# Side-chain swaps in a minibinder against a bacterial ABC transporter-like protein

The starting design was an 85-residue minibinder with three helices, set against an ABC transporter-like protein from bacteria.

Target sequence: MMLLRGEELSKSYVIGDQRIHAVHTVSVDIVPGEFVAVIGHSGSGKSTLLSMLGGLTRPTSGTVYFENESLWGQRDSRRSLMRNERIGFVFQFSSLIPTLTALDNVVLPRMFGRERVSADVYSQAEALLDTVGLTEKIHCYPSELSGGQQRRVAIARSLINRPKLLFADEPTGDLDEQTEAEVMDLLLQTLNQDGTALLMVTHNNALAERADRVLKMKDGRLL

Starting binder sequence: SEMFRMEEEAEIYLYLAMDAGYNLIGLARRWKREGDRDGEREARKLLRLVYRYLRDVYEEERGLVRDAVVLRKARRLMRAIEAVL

The predicted pose of the binder on its target:
Amino acid sequence: MMLLRGEELSKSYVIGDQRIHAVHTVSVDIVPGEFVAVIGHSGSGKSTLLSMLGGLTRPTSGTVYFENESLWGQRDSRRSLMRNERIGFVFQFSSLIPTLTALDNVVLPRMFGRERVSADVYSQAEALLDTVGLTEKIHCYPSELSGGQQRRVAIARSLINRPKLLFADEPTGDLDEQTEAEVMDLLLQTLNQDGTALLMVTHNNALAERADRVLKMKDGRLL
Amino acid sequence: SEMFRMEEEAEIYLYLAMDAGYNLIGLARRWKREGDRDGEREARKLLRLVYRYLRDVYEEERGLVRDAVVLRKARRLMRAIEAVL
């Protein structure tokens, strides 16, 4: 019944002649449709944990299974396709490609699939952008959008393939309080309709309290 | 700390840029094998845009990336894209 299972995950880095231990033997399970929040101070290891679970950062040791398939046992190209088709990401920093419009940014993950991108896919992307409140901005480039608007484009992009699991790293961290509430309400409503699971890394306790489970990290360990 | 967070973000940012490149190379090669000239042309057009972005991210963030394996993979991917373009 597990959507995602991280087993005894550890990550260390060698920088110069020093070893830095970012995560110490962490296990995490996520079931379908579950909202899990991971809280902790800056440097607690939460972003590194999210990256390992999402298939972005290779663990030093431990294993990640997505739908019972080893994520890190796959070739890079296969893992990249699995992430594109099944997993979404939203980060605090803008990950939009600046030379593409909002619409083209949202369509891009569908271009990686096995089927040719059709007019229907563009209509789906427009509908997602309308859902996130950007109907009048679909032809704008990222430089023409506010931080909150760029975040809404990133949310729409993360959902075009209808992922089973979304990872969010401080998804509202740069936004004012009102915009944060609007973006979070929108994100959670959209995920709930599709039954999409969410793992959110944040230091905002109020946001974390909205989760089905809250995991606390300190010094690279789950408490 | 802020430095640790900046280094994590740099690695993630570079990897996300790389992800688009991996997928577009794969798509261009697939459509070439299948004889889909229009699909191949479209994929190559997007690959040029993504390559410029990947290169810019690489140059901007490489000093903050802690995992040397990621840097080597990024350099190899850029060379592979250049060979396809």

Structures and outcomes alike were computed rather than measured, each effect coming from a comparison of predicted interfaces.

The binder's first helix supplied most of the contacts. Near its beginning, Arg5 and Glu8 hydrogen-bonded to the target's Ser47 and Thr48, respectively. Its Ile12, Tyr13, Tyr15 and Leu16 covered a hydrophobic patch formed by the target's Leu56, Phe91 and Phe93. Farther along, its Asp19 formed a salt bridge with target Arg83, and its Asn23 and Leu24 rested on target Phe112. The second helix placed Tyr53 against the target's Ile97 and Pro98, and the third paired Lys73 with target Asp76. Each variant was compared with the reference, meaning the best design up to that point.

## I12E and L49T

The predicted effect of I12E and L49T on binding was neutral. Binder Ile12 had touched the target's Leu56, Phe91 and Phe93. Glutamate kept the contact with Phe91 and hydrogen-bonded to the backbone of Phe93, but brought its negative charge close to target Asp169. On the second helix, binder Leu49 had only grazed the target, as did the threonine replacing it. The new hydrogen bond may have offset the lost packing and the repulsion. Neither swap was kept.

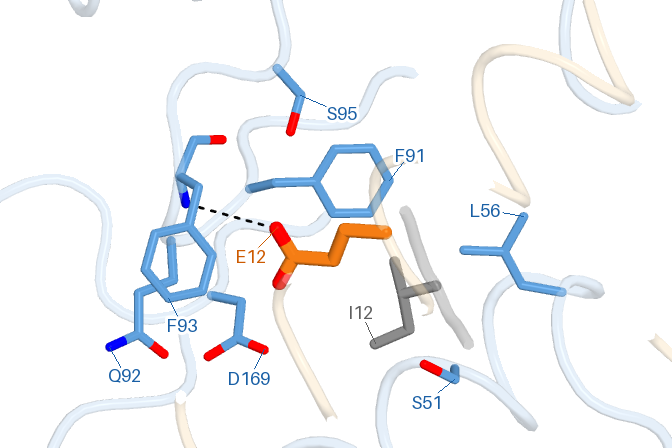
The I12E swap beside target Leu56, Phe91, Phe93 and Asp169, with the old side chain in gray, the new one in orange and target residues in blue. Throughout, dashed lines are the polar contacts of just the one model drawn; the text goes by what most predictions agree on, which may be fewer bonds.

## N23G and R30W

After N23G and R30W, the predicted affinity for the target was about the same. Glycine at binder position 23 gave up a hydrogen bond to target Ser80 and most of the contact with target Phe112. Tryptophan at position 30 still lay against target Arg114, shedding both the arginine's hydrogen bond to that residue's backbone and the close approach of two positive charges. Binder Leu24 and Leu27 also gained contact with target Met111. Gains and losses may have cancelled, and the reference stood.

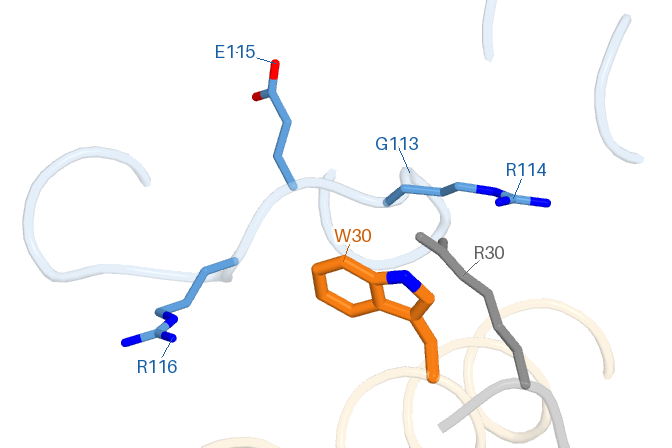
The R30W swap beside target Gly113, Arg114, Glu115 and Arg116.

## E9M and N23D

For the variant with E9M and N23D, the computed strength of binding shrank. In the reference, binder Glu9 lay on target Phe93, while Asn23 reached the target's Ser80 and Phe112. The variant could not be placed reliably on the target, so its contacts were unknown. A new negative charge beside the Phe112 ring might have been costly, but the two swaps were not separated, and both were dropped.

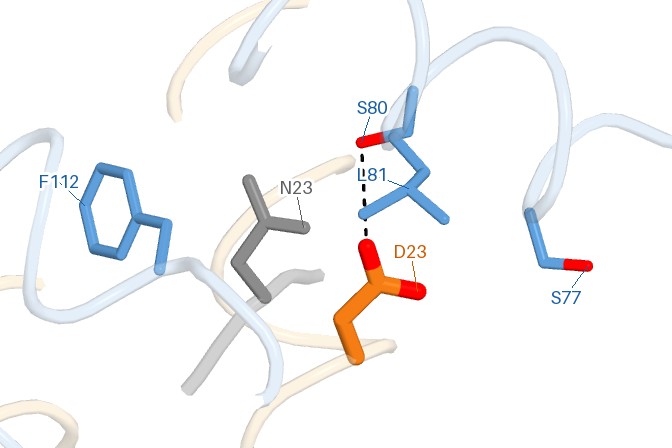
The N23D swap with target Ser77, Ser80, Leu81 and Phe112.

## L16K

When L16K was introduced, the predicted verdict for binding was impairment. Binder Leu16, midway along the first helix, had rested on target Phe91. No dependable arrangement of the complex emerged with lysine. A likely reason was that an ammonium group pays heavily for leaving water, and this hydrophobic patch offered little in return. Leucine stayed.

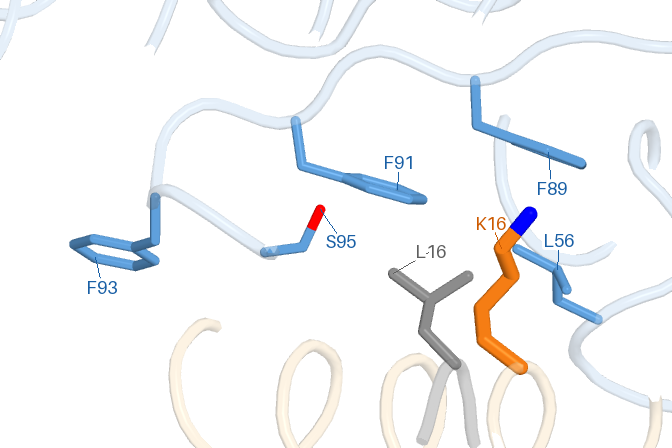
The L16K swap with target Leu56, Phe89, Phe91 and Phe93.

## R5A, N23Q and Y53F

As for R5A, N23Q and Y53F, the design ended up binding worse in the prediction. Alanine could not supply binder Arg5's hydrogen bonds to target Ser47 and Gln92, or its salt bridge with target Asp169. Glutamine lengthened the side chain facing target Ser80, and phenylalanine removed the hydroxyl from the ring lying on target Ile97 and Pro98. With the variant's placement uncertain, no single swap could be blamed, and none was retained.

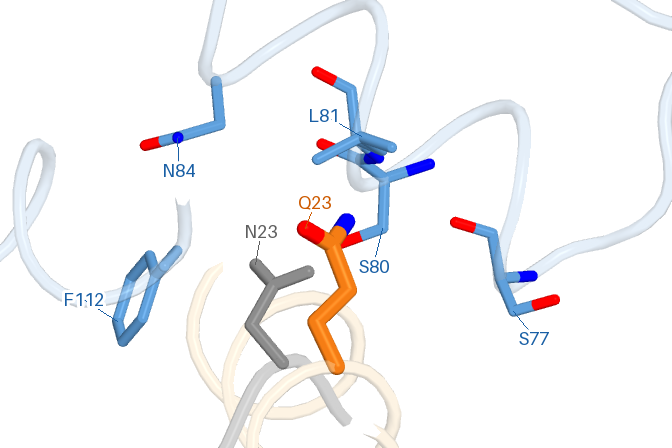
The N23Q swap, with the variant laid onto the earlier design's pose, near target Ser80, Asn84 and Phe112.

## D19P

The computed effect of D19P on binding was detrimental. Binder Asp19 had made both a hydrogen bond to target Ser80 and a salt bridge with target Arg83. A proline side chain can make neither, and proline also lacks the backbone hydrogen that helps hold a helix together. Either loss could have mattered, though the modelled complex was too uncertain to tell. Aspartate remained.

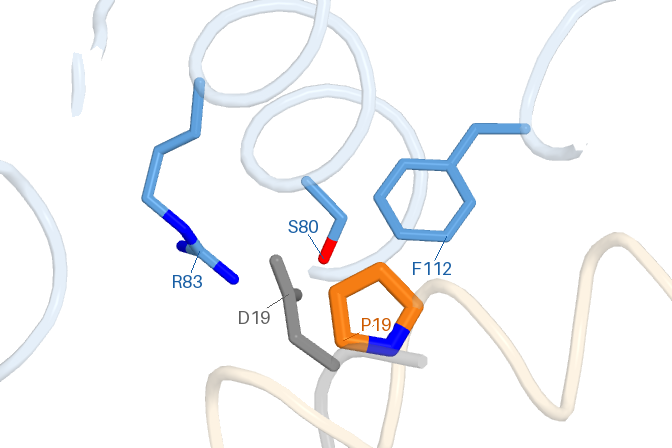
The D19P swap with target Ser80, Arg83 and Phe112.

## N23S

After N23S, the expected affinity was lower, and the binder had no well-defined position on the target. Serine might have been too short to reproduce asparagine's contacts with target Ser80 and Phe112. Yet glycine, shorter still, had been tolerated in the company of R30W, so reach alone did not explain the result. The swap was set aside.

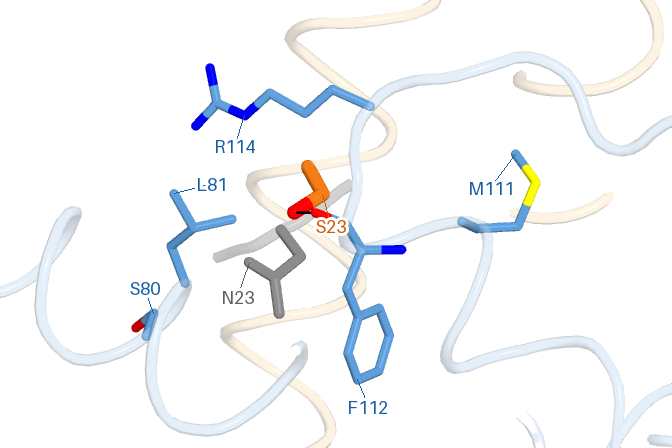
The N23S swap with target Ser80, Leu81, Met111 and Phe112.

## L24I

For the L24I variant, the predicted strength of binding fell. Binder Leu24 had leaned on target Phe112. Isoleucine is similarly large and hydrophobic but branches closer to the backbone, which may have suited the helix or the neighboring ring less well. No trustworthy structure was available to check this, and the starting design remained the reference.

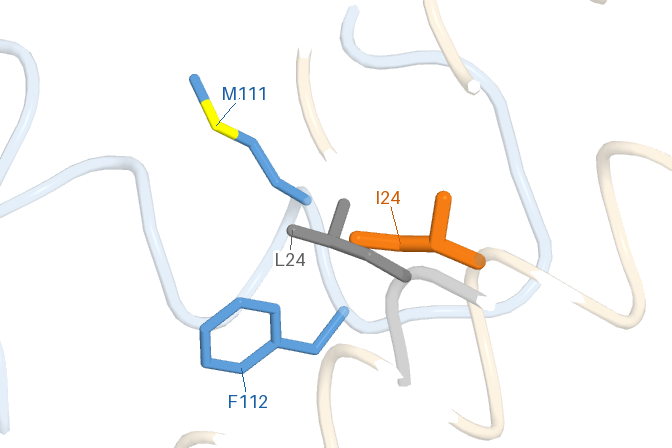
The L24I swap with target Met111 and Phe112.

## A20W

When A20W was introduced, the predicted verdict for binding was a large improvement. Binder Ala20 had scarcely reached target Phe112, whereas tryptophan lay against the target's Ile97, Leu108, Pro109, Phe112 and Arg157. The broad indole ring apparently filled a mostly hydrophobic hollow that a methyl group had left vacant. Elsewhere, binder Leu16 gained contact with target Leu56, and binder Tyr53 formed a hydrogen bond to the backbone of target Ser95. This variant became the reference.

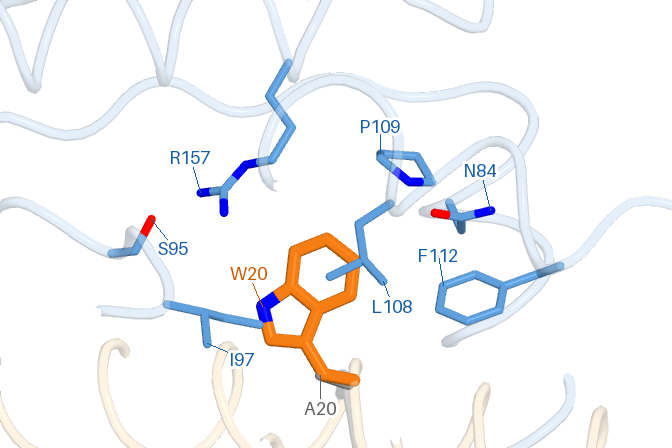
The A20W swap among target Ile97, Leu108, Pro109, Phe112 and Arg157.

## E9Q, I12F and Y53F

As for E9Q, I12F and Y53F, the design was predicted to bind far worse than the new reference. Binder position 9 was marginal with either side chain. Phenylalanine at position 12 kept target Phe91 but exchanged the target's Ser51 and Phe93 for Leu56. At position 53, phenylalanine lost the hydrogen bond to target Ser95 along with the packing against Ile97 and Pro98. Poorer fit at binder positions 12 and 53 was a plausible cause, although their shares were unresolved. All three swaps were discarded.

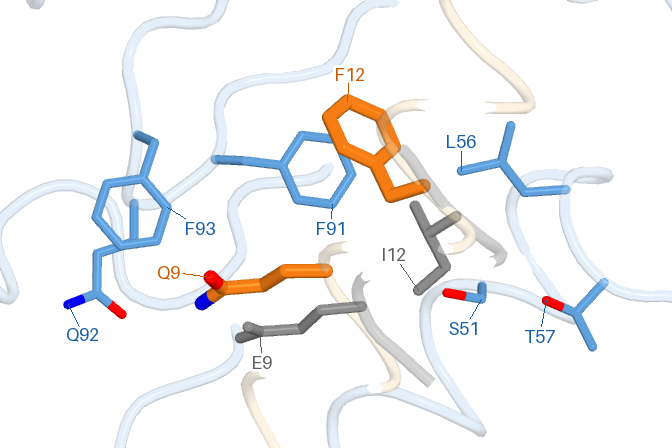
The I12F and E9Q swaps with target Ser51, Leu56, Phe91, Gln92 and Phe93.

## Y15L and W31R

The modelled effect of Y15L and W31R on binding was favorable. Leucine at binder position 15 rested on target Leu56 as tyrosine had, so that contact needed no ring. Binder Trp31 had lain against target Arg116; arginine instead hydrogen-bonded to the backbone of target Gly113 and Arg114, despite the like charge of Arg116 nearby. Binder Arg30 also gained a bond to the backbone of target Phe112. Exposed loop carbonyls are good partners for arginine, which may explain the gain, though neither swap was tested alone. Both joined Trp20 in the reference.

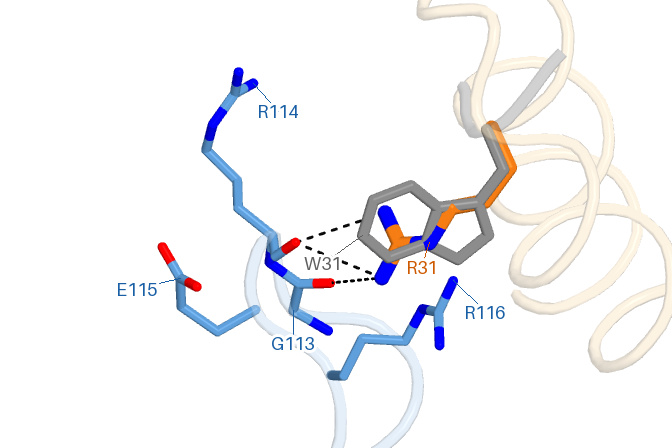
The W31R swap beside target Gly113, Arg114, Glu115 and Arg116.

## Y13S, L24A and L49I

After Y13S, L24A and L49I, the predicted affinity was higher. The smaller side chains at binder positions 13 and 24 largely withdrew from target Phe93 and Phe112, respectively. Meanwhile, binder Ile49 settled against target Leu100, which leucine had only brushed, and binder Asn23 and Leu46 gained contacts with target Asn84 and Phe112, respectively. Trimming the first helix may have let neighboring side chains seat better, but the credit belonged to the set. All three were carried into the reference.

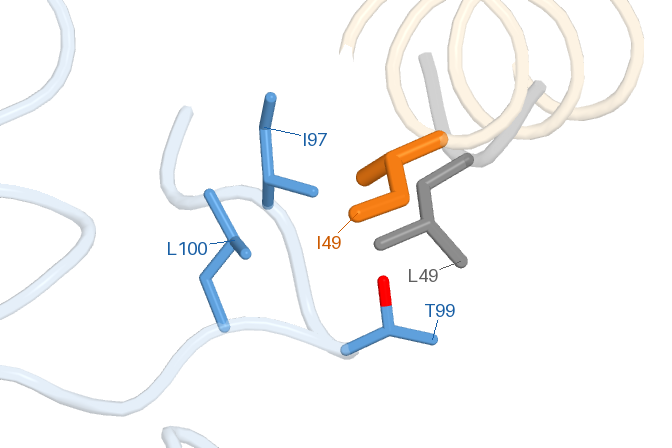
The L49I swap with target Ile97, Thr99 and Leu100.

## F4S, E7D and R30G

For the variant with F4S, E7D and R30G, the computed strength of binding persisted. Binder Phe4 had rested on target Tyr13, Glu7 had skimmed target Ile15, and Arg30 had hydrogen-bonded to the backbone of target Phe112 and Gly113. None of the replacements held a lasting contact. Binder Met3 took over the packing against target Tyr13 and binder Arg5 bonded to target Gln92, which may have compensated. The reference was unchanged.

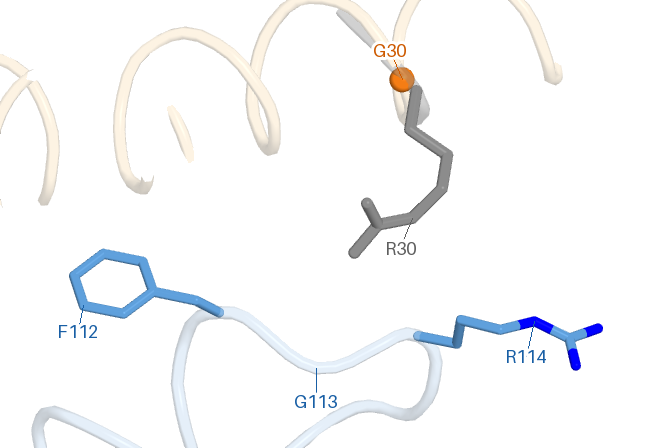
The R30G swap with target Phe112, Gly113 and Arg114.

## W20P and E61K

When W20P and E61K were introduced, the predicted verdict for binding was essentially no change. Proline at binder position 20 touched target Phe112 but lost tryptophan's contacts with the target's Leu108, Pro109 and Arg157. Binder position 61, on the second helix, had no consistent contact with either charge. Binder Asn23 shifted its backbone partner from target Ser80 to Leu81, and binder Ala24 met target Phe112. These small adjustments did not explain why exchanging so large a ring for a mid-helix proline was tolerated. Neither swap was adopted.

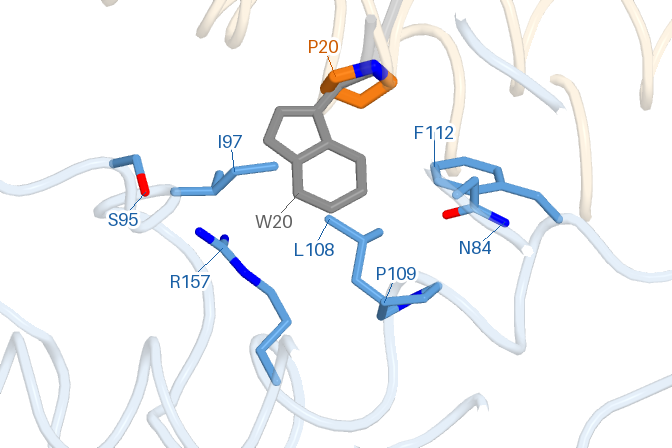
The W20P swap among target Leu108, Pro109, Phe112 and Arg157.

## E8S, Y22L and A24M

As for E8S, Y22L and A24M, the design ended up with weaker predicted binding. Serine at binder position 8 lost glutamate's hydrogen bonds to the side chain and backbone of target Thr48. Leucine at position 22 still touched target Asp76 and Ser80, but lacked tyrosine's hydrogen bond to Asp76 and its contact with Ser77. Binder Met24 reached target Phe112, while binder Leu27 lost that contact and Asn23 lost its bond to target Ser80. The missing hydrogen bonds probably outweighed the new packing, and the swaps were not kept.

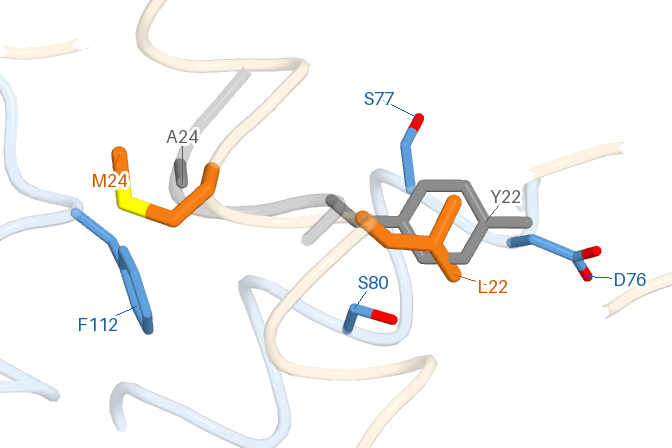
The Y22L and A24M swaps with target Asp76, Ser77, Ser80 and Phe112.

## The resulting design and the target's preferences

The best design overall carried Y13S, Y15L, A20W, L24A, W31R and L49I. It ranked far above the start, and its interface was predicted with confidence.

Final binder sequence: SEMFRMEEEAEISLLLAMDWGYNAIGLARRRKREGDRDGEREARKLLRIVYRYLRDVYEEERGLVRDAVVLRKARRLMRAIEAVL

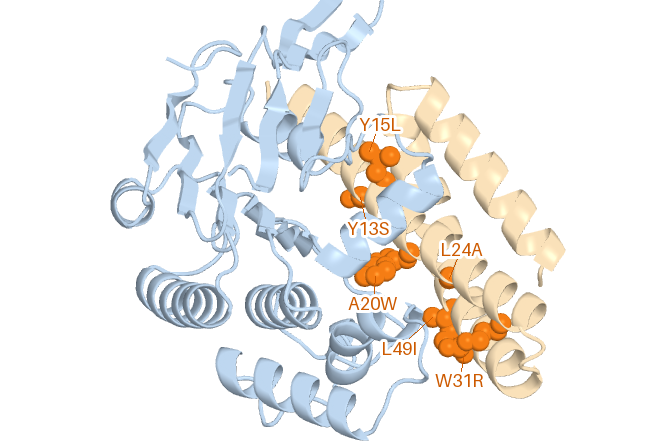
The whole final complex, with the target in pale blue, the binder in pale orange and the side chains that differ from the start as orange spheres.

The predictions favored a long first helix covering two hydrophobic areas. The binder's aliphatic Ile12, Leu15 and Leu16 suited the target's Leu56, Phe91 and Phe93, while its Trp20 suited the hollow around target Leu108, Pro109 and Phe112. That tryptophan gave the only gain traced to a single swap, although a later variant held its rank without it. On the second helix, hydrophobic Leu46 and Ile49 extended the contact, and Tyr53 offered both a ring and a hydrogen bond.

Around this core, the predictions favored polar binder residues with definite partners: Glu8 for target Thr48, Asp19 for target Arg83, Tyr22 for target Asp76, Asn23 for target Ser80, and Arg31 for the backbone of target Arg114. Binder positions 4, 7 and 30 appeared more forgiving, and alanine sufficed at 24 in the design containing Trp20. The single swaps to avoid, as judged in the starting design, were lysine at 16, proline at 19, serine at 23 and isoleucine at 24. Combinations that removed the hydroxyl of binder Tyr53, or the hydrogen bonds of Glu8 and Tyr22, were also predicted to weaken binding.